Here are the two proteins, starting with the target, a ubiquitin-like domain-containing protein from bacteria, shown as a stretch that may be one domain of it: MSKIAAFVQVQDKPGIAEVEIEAPATFDHIRHALKGAGVEIDEETALFIDEHEEPLHHGHKEPVGHLRPGSCIHVTHCKKVKVRVHFQDKTIDRAFPPGAKVRAVKQWAVHELKLNHTDAGEHVLQLCGSTKQPPTDTALAELTDGRNCEVCFDLVPEKRVEG
And here is the binder we began from, a 71-residue helical minibinder: SRAFERILRGMREALEREAARIPDNMDLYRAFKAVVAELGLPPEEFDASYFLRHLYAFKRALRRVRREQRQ

Backbone model:
Amino acid sequence: MSKIAAFVQVQDKPGIAEVEIEAPATFDHIRHALKGAGVEIDEETALFIDEHEEPLHHGHKEPVGHLRPGSCIHVTHCKKVKVRVHFQDKTIDRAFPPGAKVRAVKQWAVHELKLNHTDAGEHVLQLCGSTKQPPTDTALAELTDGRNCEVCFDLVPEKRVEG
Amino acid sequence: SRAFERILRGMREALEREAARIPDNMDLYRAFKAVVAELGLPPEEFDASYFLRHLYAFKRALRRVRREQRQ
């Protein structure tokens, strides 16, 4: 009998919880570990492992094949996150899984906007209406608010430091 | 930044002692926590959220050094 240590990110709750899950882990093992950490699951709750595209199936009896030590479980009501990116006079959008990272959004955006390799490296994603530039491994689920499943970015030049 | 570089250096030293196994993400996290404590950095700022948001940067930097030093 073994356990896997994992992280838990709950939408609209600050911080990351740490749990131990019986392995090989089924959905019920994960639900049990989440309950032990004070996280309740209902029919409207979606669970995503890391950057996976699809949520876990509630009540599925087979072990989850992609849960590993140090995986992050995203607990959210969002099945997808609609991402908008503004660049100059253009706006593009795409749906991502909640566990997708800012890095993946940038990669998609620079390709869709046809930036060359040099320009892509000179730009960063910044949250709309702010100066906040999330680190590249920030999950989109951490950037949604609890009222909607959308994130807006501006693709902006990286600020240069004179020296 | 300065804290990130100090943490990274400490993690390199801690992980070099485990030469036989490629560290998984939880191994990296445990090293991260130990180093944050050793450096006296505030754990509420350098927490699991910080670790996860910088995980790729840690993995890239540690992977390069491990390859170079195991030669």

Let me walk you round the site. On the target, the middle is a greasy patch: A5, A6, F7 and C72 on strands, with I16 on a loop beside them. E18 adds a negative charge at its edge. To one side is the loop carrying P69 and G70. To the other is the loop from P135 to T138, with R103 and E142 nearby on helices.

The binder meets this with two helices. From helix 2, M26 reached into the greasy patch, N25 sat on G70, and Y29 lay against F7 while hydrogen-bonding to E18, which also paired with K33. From helix 3, A48, F51 and L52 covered F7, with A48 and L52 also touching I16. Further along, R53 and Y56 faced the far loop and R103.

Every pose and every outcome I describe was computed; none was measured at the bench. Each design was compared with the current lead, which at first was the starting binder.

The first design carried three swaps: D to L at position 24, S to I at position 49, and R to L at position 53. In the binder, D24 made slight contact with the target's P69, S49 made slight contact with I16 and E142, and R53 lay against P135 and T138. By the model, this design was far less likely to bind, so the lead stayed put. The binder was no longer placed confidently on the target, so there were no new contacts to read. With three swaps made together, the loss couldn't be pinned on any one.

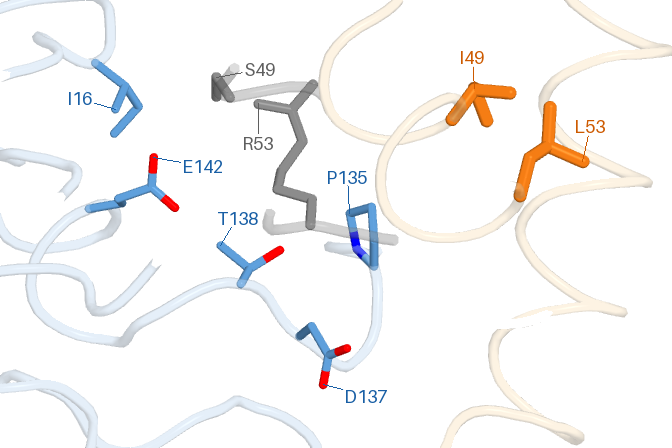
The R53L and S49I swaps, laid onto the earlier design's pose, with old side chains in gray, new ones in orange, and the target's I16, P135, D137, T138 and E142 in blue. Here and below, any dashes link polar atoms that lie close in one sampled model; the discussion ignores those that don't recur across predictions.

Next came K to Q at position 59, towards the end of helix 3. K59 had no steady contact with the target. The swap was predicted to strengthen binding, and Q59 was carried forward in a new lead. Q59 didn't touch the target steadily either, though M26 now also reached A6. The swap removed a positive charge, but the contacts don't tell us why that should help.

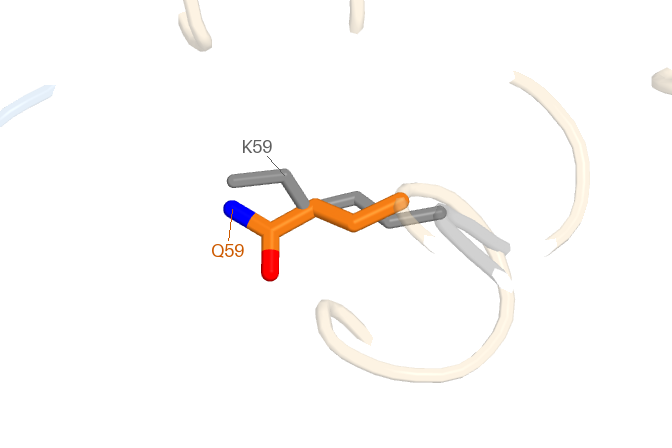
The K59Q swap, with no target residue close enough to be drawn.

Then Y to F at position 29, on helix 2. Y29's ring lay against the target's F7, and it hydrogen-bonded to E18. Predicted binding was about the same, so the lead kept its tyrosine. F29 still covered F7 but lost the contact with E18. The likely reading is that the aromatic ring matters more here than the hydroxyl.

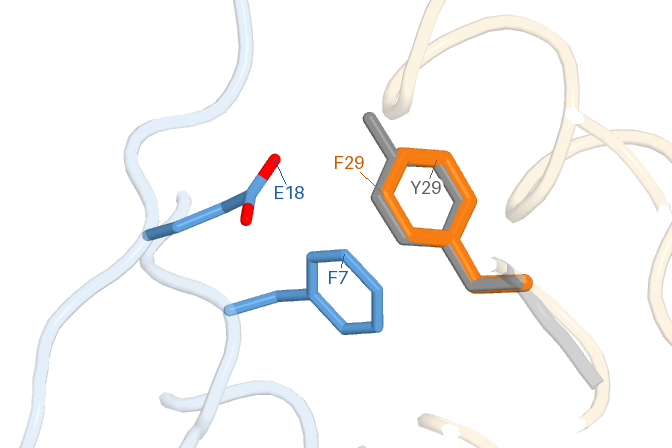
The Y29F swap beside the target's F7 and E18.

The following design combined M to T at position 26, A to M at position 48, and Y to M at position 56. M26 was the binder's broadest contact, touching A5, A6, F7, P69 and G70. A48 sat on F7 and I16. Y56 lay against R103, and its backbone hydrogen-bonded to D137. The combination was expected to hurt binding badly, and the lead was unchanged. No confident placement remained. All three swaps altered side-chain size at contact points, which may have spoiled the fit, but their effects can't be separated.

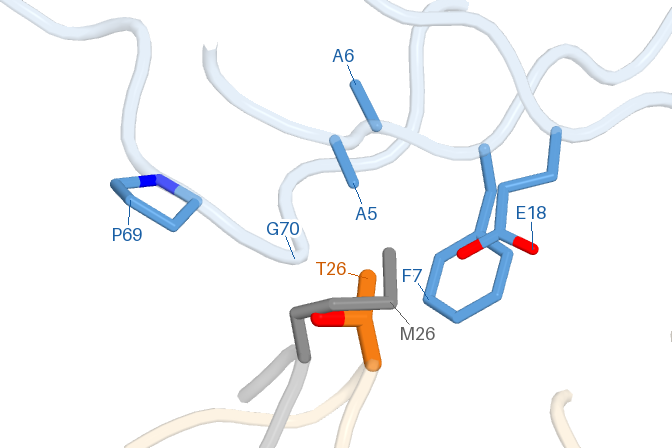
The M26T swap near the target's A5, A6, F7, E18, P69 and G70.

Another three-swap design paired Y to F at position 29 with F to Y at position 51 and L to M at position 52. Y29 touched F7 and E18, F51 lay on F7, and L52 covered F7, I16 and C72. Binding was predicted to weaken greatly, and none of the swaps was kept. Yet most contacts survived: F29 on F7 and E18, Y51 on F7, M52 on F7 and I16. The side chains of N25 and S49 even gained hydrogen bonds to the backbones of G70 and I16. M52 did lose C72, but that hardly explains so large a drop. Since Y29F alone had made little difference, suspicion falls on the other two swaps or on the combination.

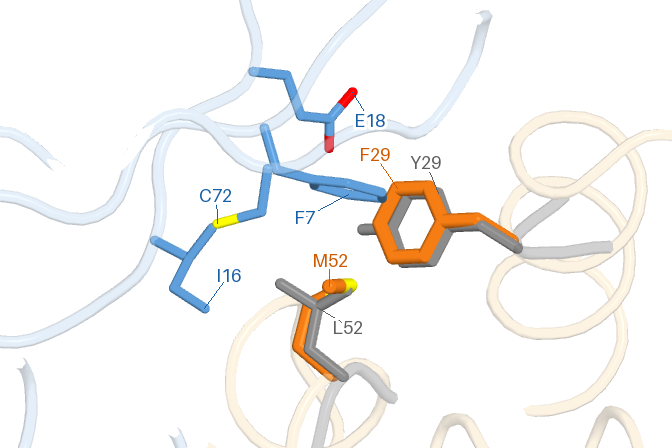
The L52M and Y29F swaps around the target's F7, I16, E18 and C72.

Charge was the theme of the next set: Y to D at position 29, R to H at position 53, and Y to D at position 56. Y29 had its usual partners, F7 and E18. R53 touched P135 and T138 and formed a salt bridge with E142, while Y56 lay on R103. The model rated this design far less likely to bind, and the lead stood. Its pose was not confident. One plausible contributor is D29, which would put a negative charge near the target's negative E18, though the three swaps were never separated.

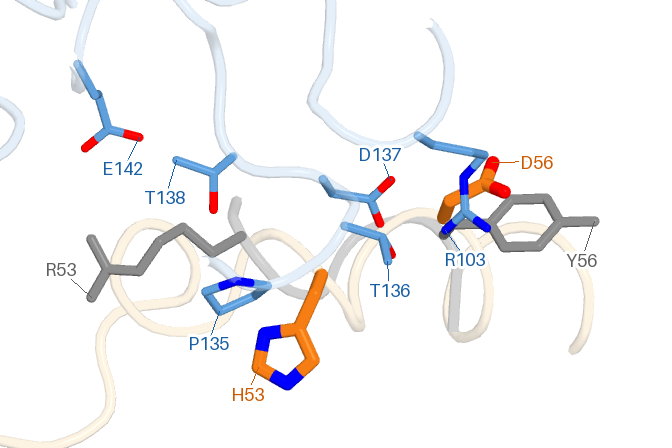
The R53H and Y56D swaps, laid onto the earlier design's pose, near the target's R103, P135, T136, D137, T138 and E142.

Now P to R at position 23, S to A at position 49, and A to E at position 57. P23, in the loop before helix 2, had no steady contact. S49 grazed I16 and E142, and A57 grazed D137. Together these swaps were predicted to boost binding, and all three joined Q59 in the current lead. The contacts didn't grow to match. R23 and E57 had no steady partner, A49 just brushed I16, M26 let go of A6, and the hydrogen bond from L55's backbone to D137 disappeared. So the gain isn't explained by the contacts, and it belongs to the group.

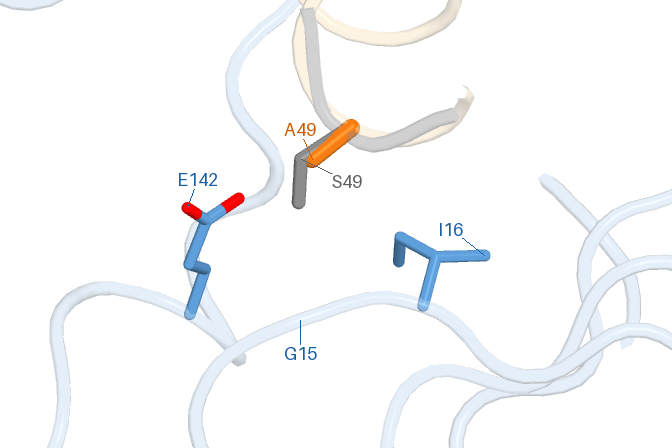
The S49A swap near the target's G15, I16 and E142.

At position 52, L to W was tried alone. L52 lay against the target's F7, I16 and C72. The larger side chain was predicted to diminish binding, and leucine stayed. W52 touched the same three residues, while the backbones of R23 and L55 gained hydrogen bonds to R68 and D137. But R53 lost its backbone hydrogen bond with D137, its contact with T138 and its salt bridge with E142. Perhaps tryptophan was simply too bulky for the space leucine had filled.

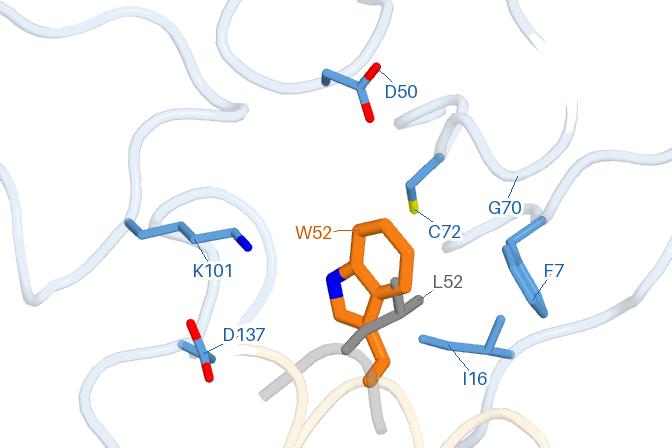
The L52W swap near the target's F7, I16, D50, G70, C72, K101 and D137.

D to F at position 24 came next, in the loop leading into helix 2. D24 rested on P69. By the model, binding was neither helped nor hurt to any real degree, and D24 stayed in the lead. F24 covered both R68 and P69, and M26 gained a backbone-to-backbone hydrogen bond with P69. The aspartate's charge, then, doesn't look essential here.

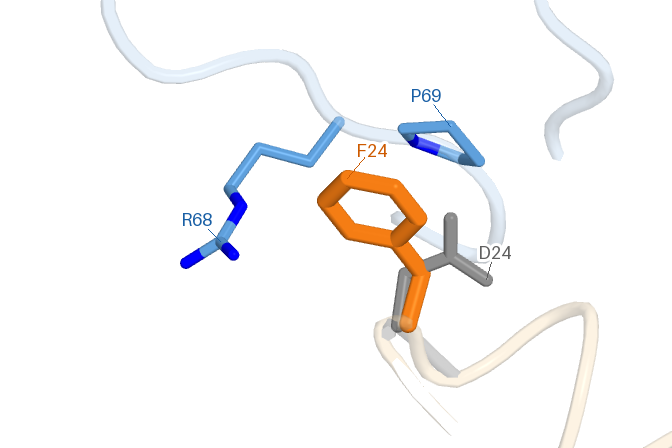
The D24F swap beside the target's R68 and P69.

For H to Y at position 54, the old residue lay against P135 in the target's far loop. The prediction barely moved, and histidine was retained. Y54 rested on P135 too. Both side chains carry a flat aromatic ring, which probably explains why they were interchangeable.

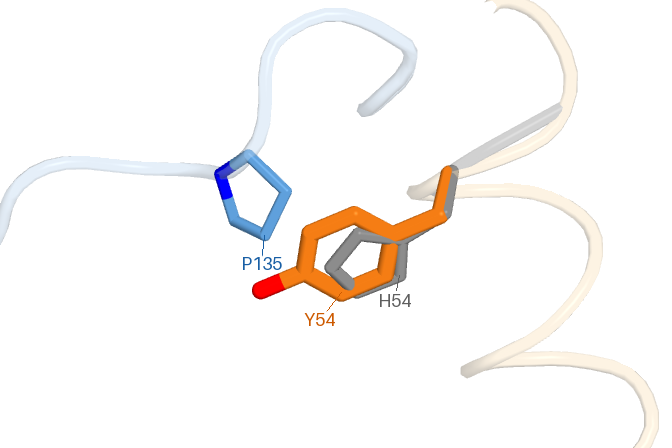
The H54Y swap against the target's P135.

One design then took N to Q at position 25, R to K at position 53, and L to K at position 55. N25 sat on G70. R53 touched P135 and T138, shared a backbone hydrogen bond with D137 and paired with E142. L55 lay on D137. This group was predicted to weaken binding severely, so the lead didn't change. Q25 kept G70 and added a side-chain hydrogen bond to its backbone, and K53 kept P135 and the salt bridge. K55, however, only grazed D137. Losing a greasy side chain at 55 may have contributed, but the design didn't isolate it.

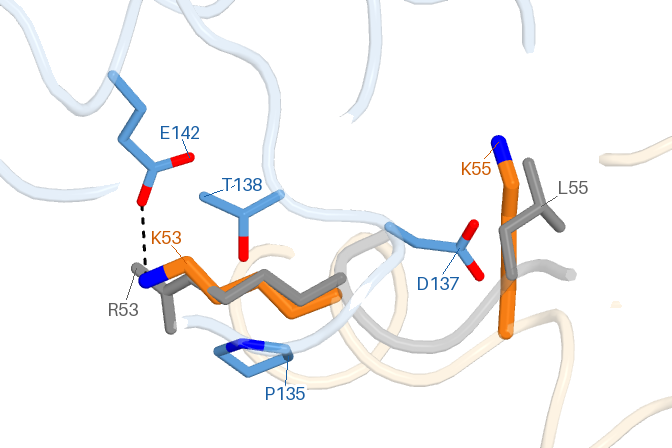
The R53K and L55K swaps near the target's P135, D137, T138 and E142.

Y to F at position 56 removed a hydroxyl from a ring that lay on the target's R103. Y56's backbone also hydrogen-bonded to D137. The model saw no meaningful change, and tyrosine stayed. F56 kept both interactions, consistent with the ring and backbone doing the work rather than the hydroxyl.

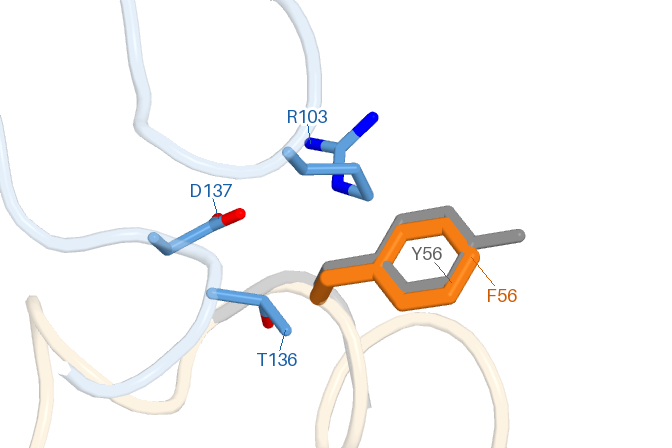
The Y56F swap near the target's R103, T136 and D137.

Position 24 came up again, this time with D to P. D24 was still resting on P69. Binding was expected to suffer heavily, and the lead kept its aspartate. P24 made only passing contact with P69. Proline's rigid ring limits how the backbone can bend, which may not suit this loop.

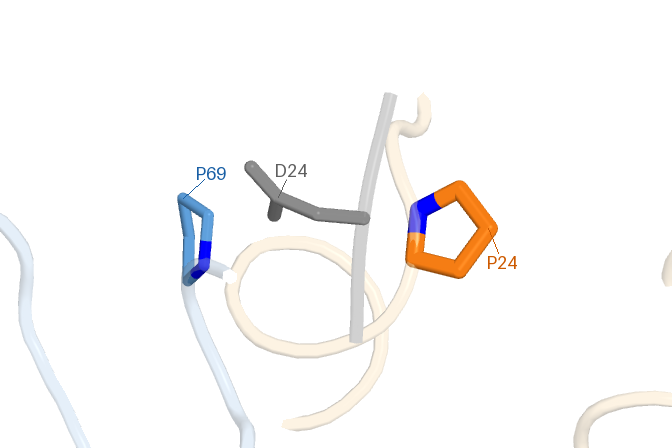
The D24P swap beside the target's P69.

The same D24P swap then appeared with Y to L at position 29 and Y to F at position 56. The old residues touched P69, F7 with E18, and R103 respectively. The combination was far less likely to bind, by the model, and nothing was carried forward. P24 had no steady contact, L29 kept F7 but lost E18, and F56 held its place. N25's side chain gained a hydrogen bond to G70's backbone, and K33 a salt bridge with E18. Against that, M26 lost P69, and A48 and F51 both lost F7. D24P had been enough on its own to produce a large predicted loss, so L29's share remains unknown.

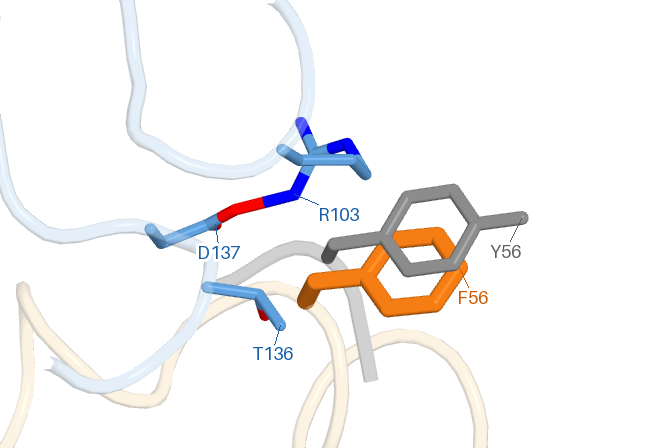
The Y56F swap, from the design that also carried D24P and Y29L, near the target's R103, T136 and D137.

A to S at position 49 restored the starting residue. A49 had only brushed I16. Predicted binding held steady, and alanine remained in the lead. S49 lightly touched G15 and I16. Both side chains are small, and the result suggests that S49A was not the main source of the earlier three-swap gain.

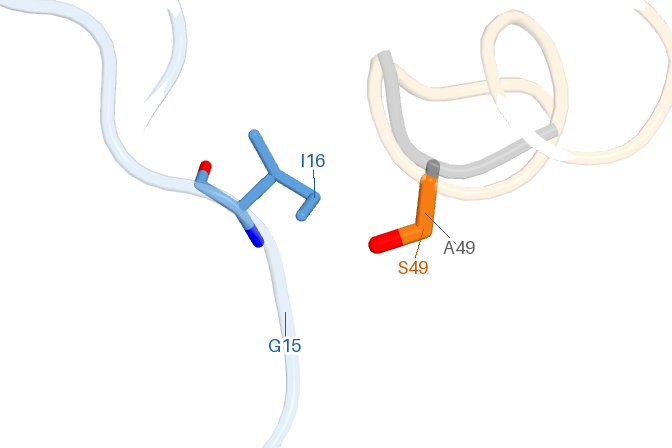
The A49S swap near the target's G15 and I16.

R to S at position 53 tested a busy residue: R53 touched P135 and T138, shared a backbone hydrogen bond with D137, and paired with E142. Even so, the model put the two versions about level, and arginine was kept. S53 lost T138 and the salt bridge but held P135 and the backbone hydrogen bond. The salt bridge therefore seems to add little in the model.

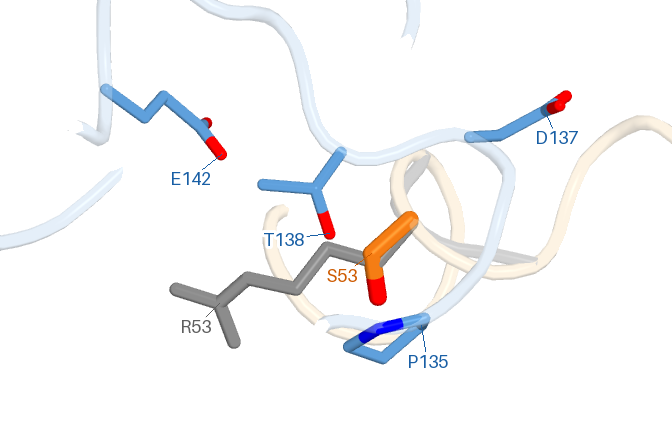
The R53S swap near the target's P135, D137, T138 and E142.

D to L at position 24 was also tried by itself, with D24 again on P69. It was predicted to weaken binding by a wide margin, and aspartate stayed. L24 still rested on P69. Phenylalanine had been tolerated here, so neither the lost charge nor greasiness alone accounts for the drop, and the contacts leave it unexplained. The result does show that D24L alone could have sunk the very first design.

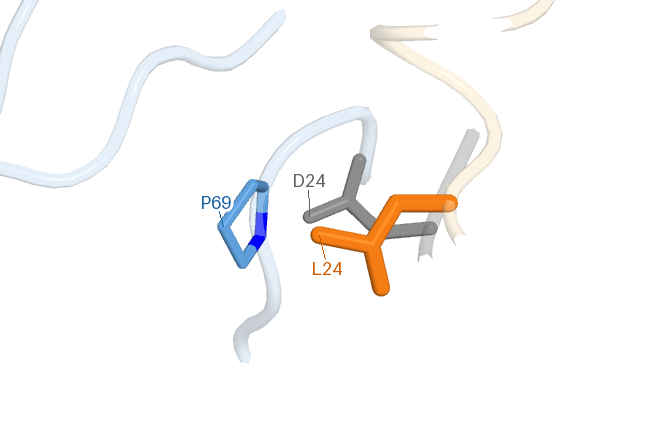
The D24L swap beside the target's P69.

Finally, L to N at position 55, where leucine lay on D137. The design was much less likely to bind, by the model, and leucine held its place. No confident pose was left to read. Asparagine is polar where leucine is greasy, and lysine, also polar, had been part of a failed group here. That pattern favors a greasy residue, although contact with D137 alone doesn't explain so large an effect.

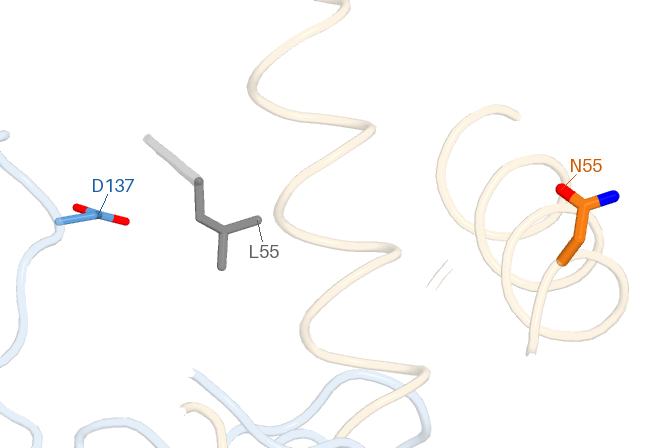
The L55N swap, laid onto the earlier design's pose, near the target's D137.

The best design overall was therefore the starting binder with P23R, S49A, A57E and K59Q: SRAFERILRGMREALEREAARIRDNMDLYRAFKAVVAELGLPPEEFDAAYFLRHLYEFQRALRRVRREQRQ

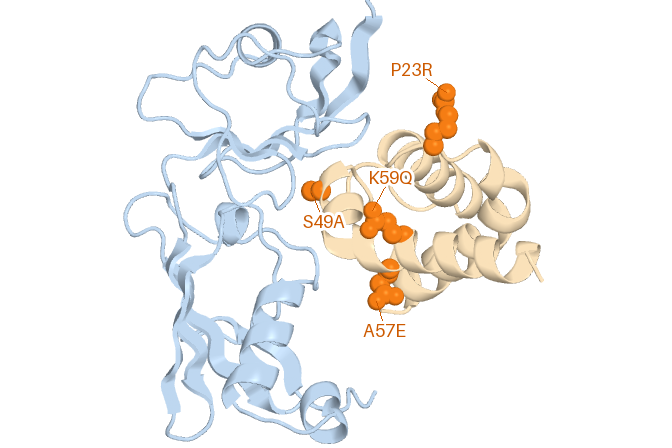
The whole final complex, with the target in pale blue, the binder in pale orange, and the side chains that differ from the start as orange spheres.

Against the start, it is predicted to bind far better, with a confidently modelled interface.

So what does this target want? The predictions favor a greasy core on the binder, M26, A48, F51 and L52, set against the target's F7 and I16, with M26 reaching on to A5, P69 and G70. At 52, leucine is favored over tryptophan; methionine there was seen only in a failed group. Changes at 26, 48 and 51 were also tested only in groups, so their individual costs are unknown.

Around that core, aromatic rings suit 29 and 56, where tyrosine and phenylalanine scored alike. Position 54 accepts histidine or tyrosine against P135. Leucine is strongly favored at 55, so avoid asparagine there and be wary of lysine. In the loop at 24, keep aspartate or phenylalanine, and avoid proline and leucine. Position 53 tolerates arginine or serine, and 49 takes alanine or serine.

The gains came from swaps with little or no direct contact. K59Q helped by itself, while P23R and A57E arrived together with S49A, so which of them mattered remains open. For this target, the predictions favor protecting the greasy core and L55, and looking for improvement around the rim.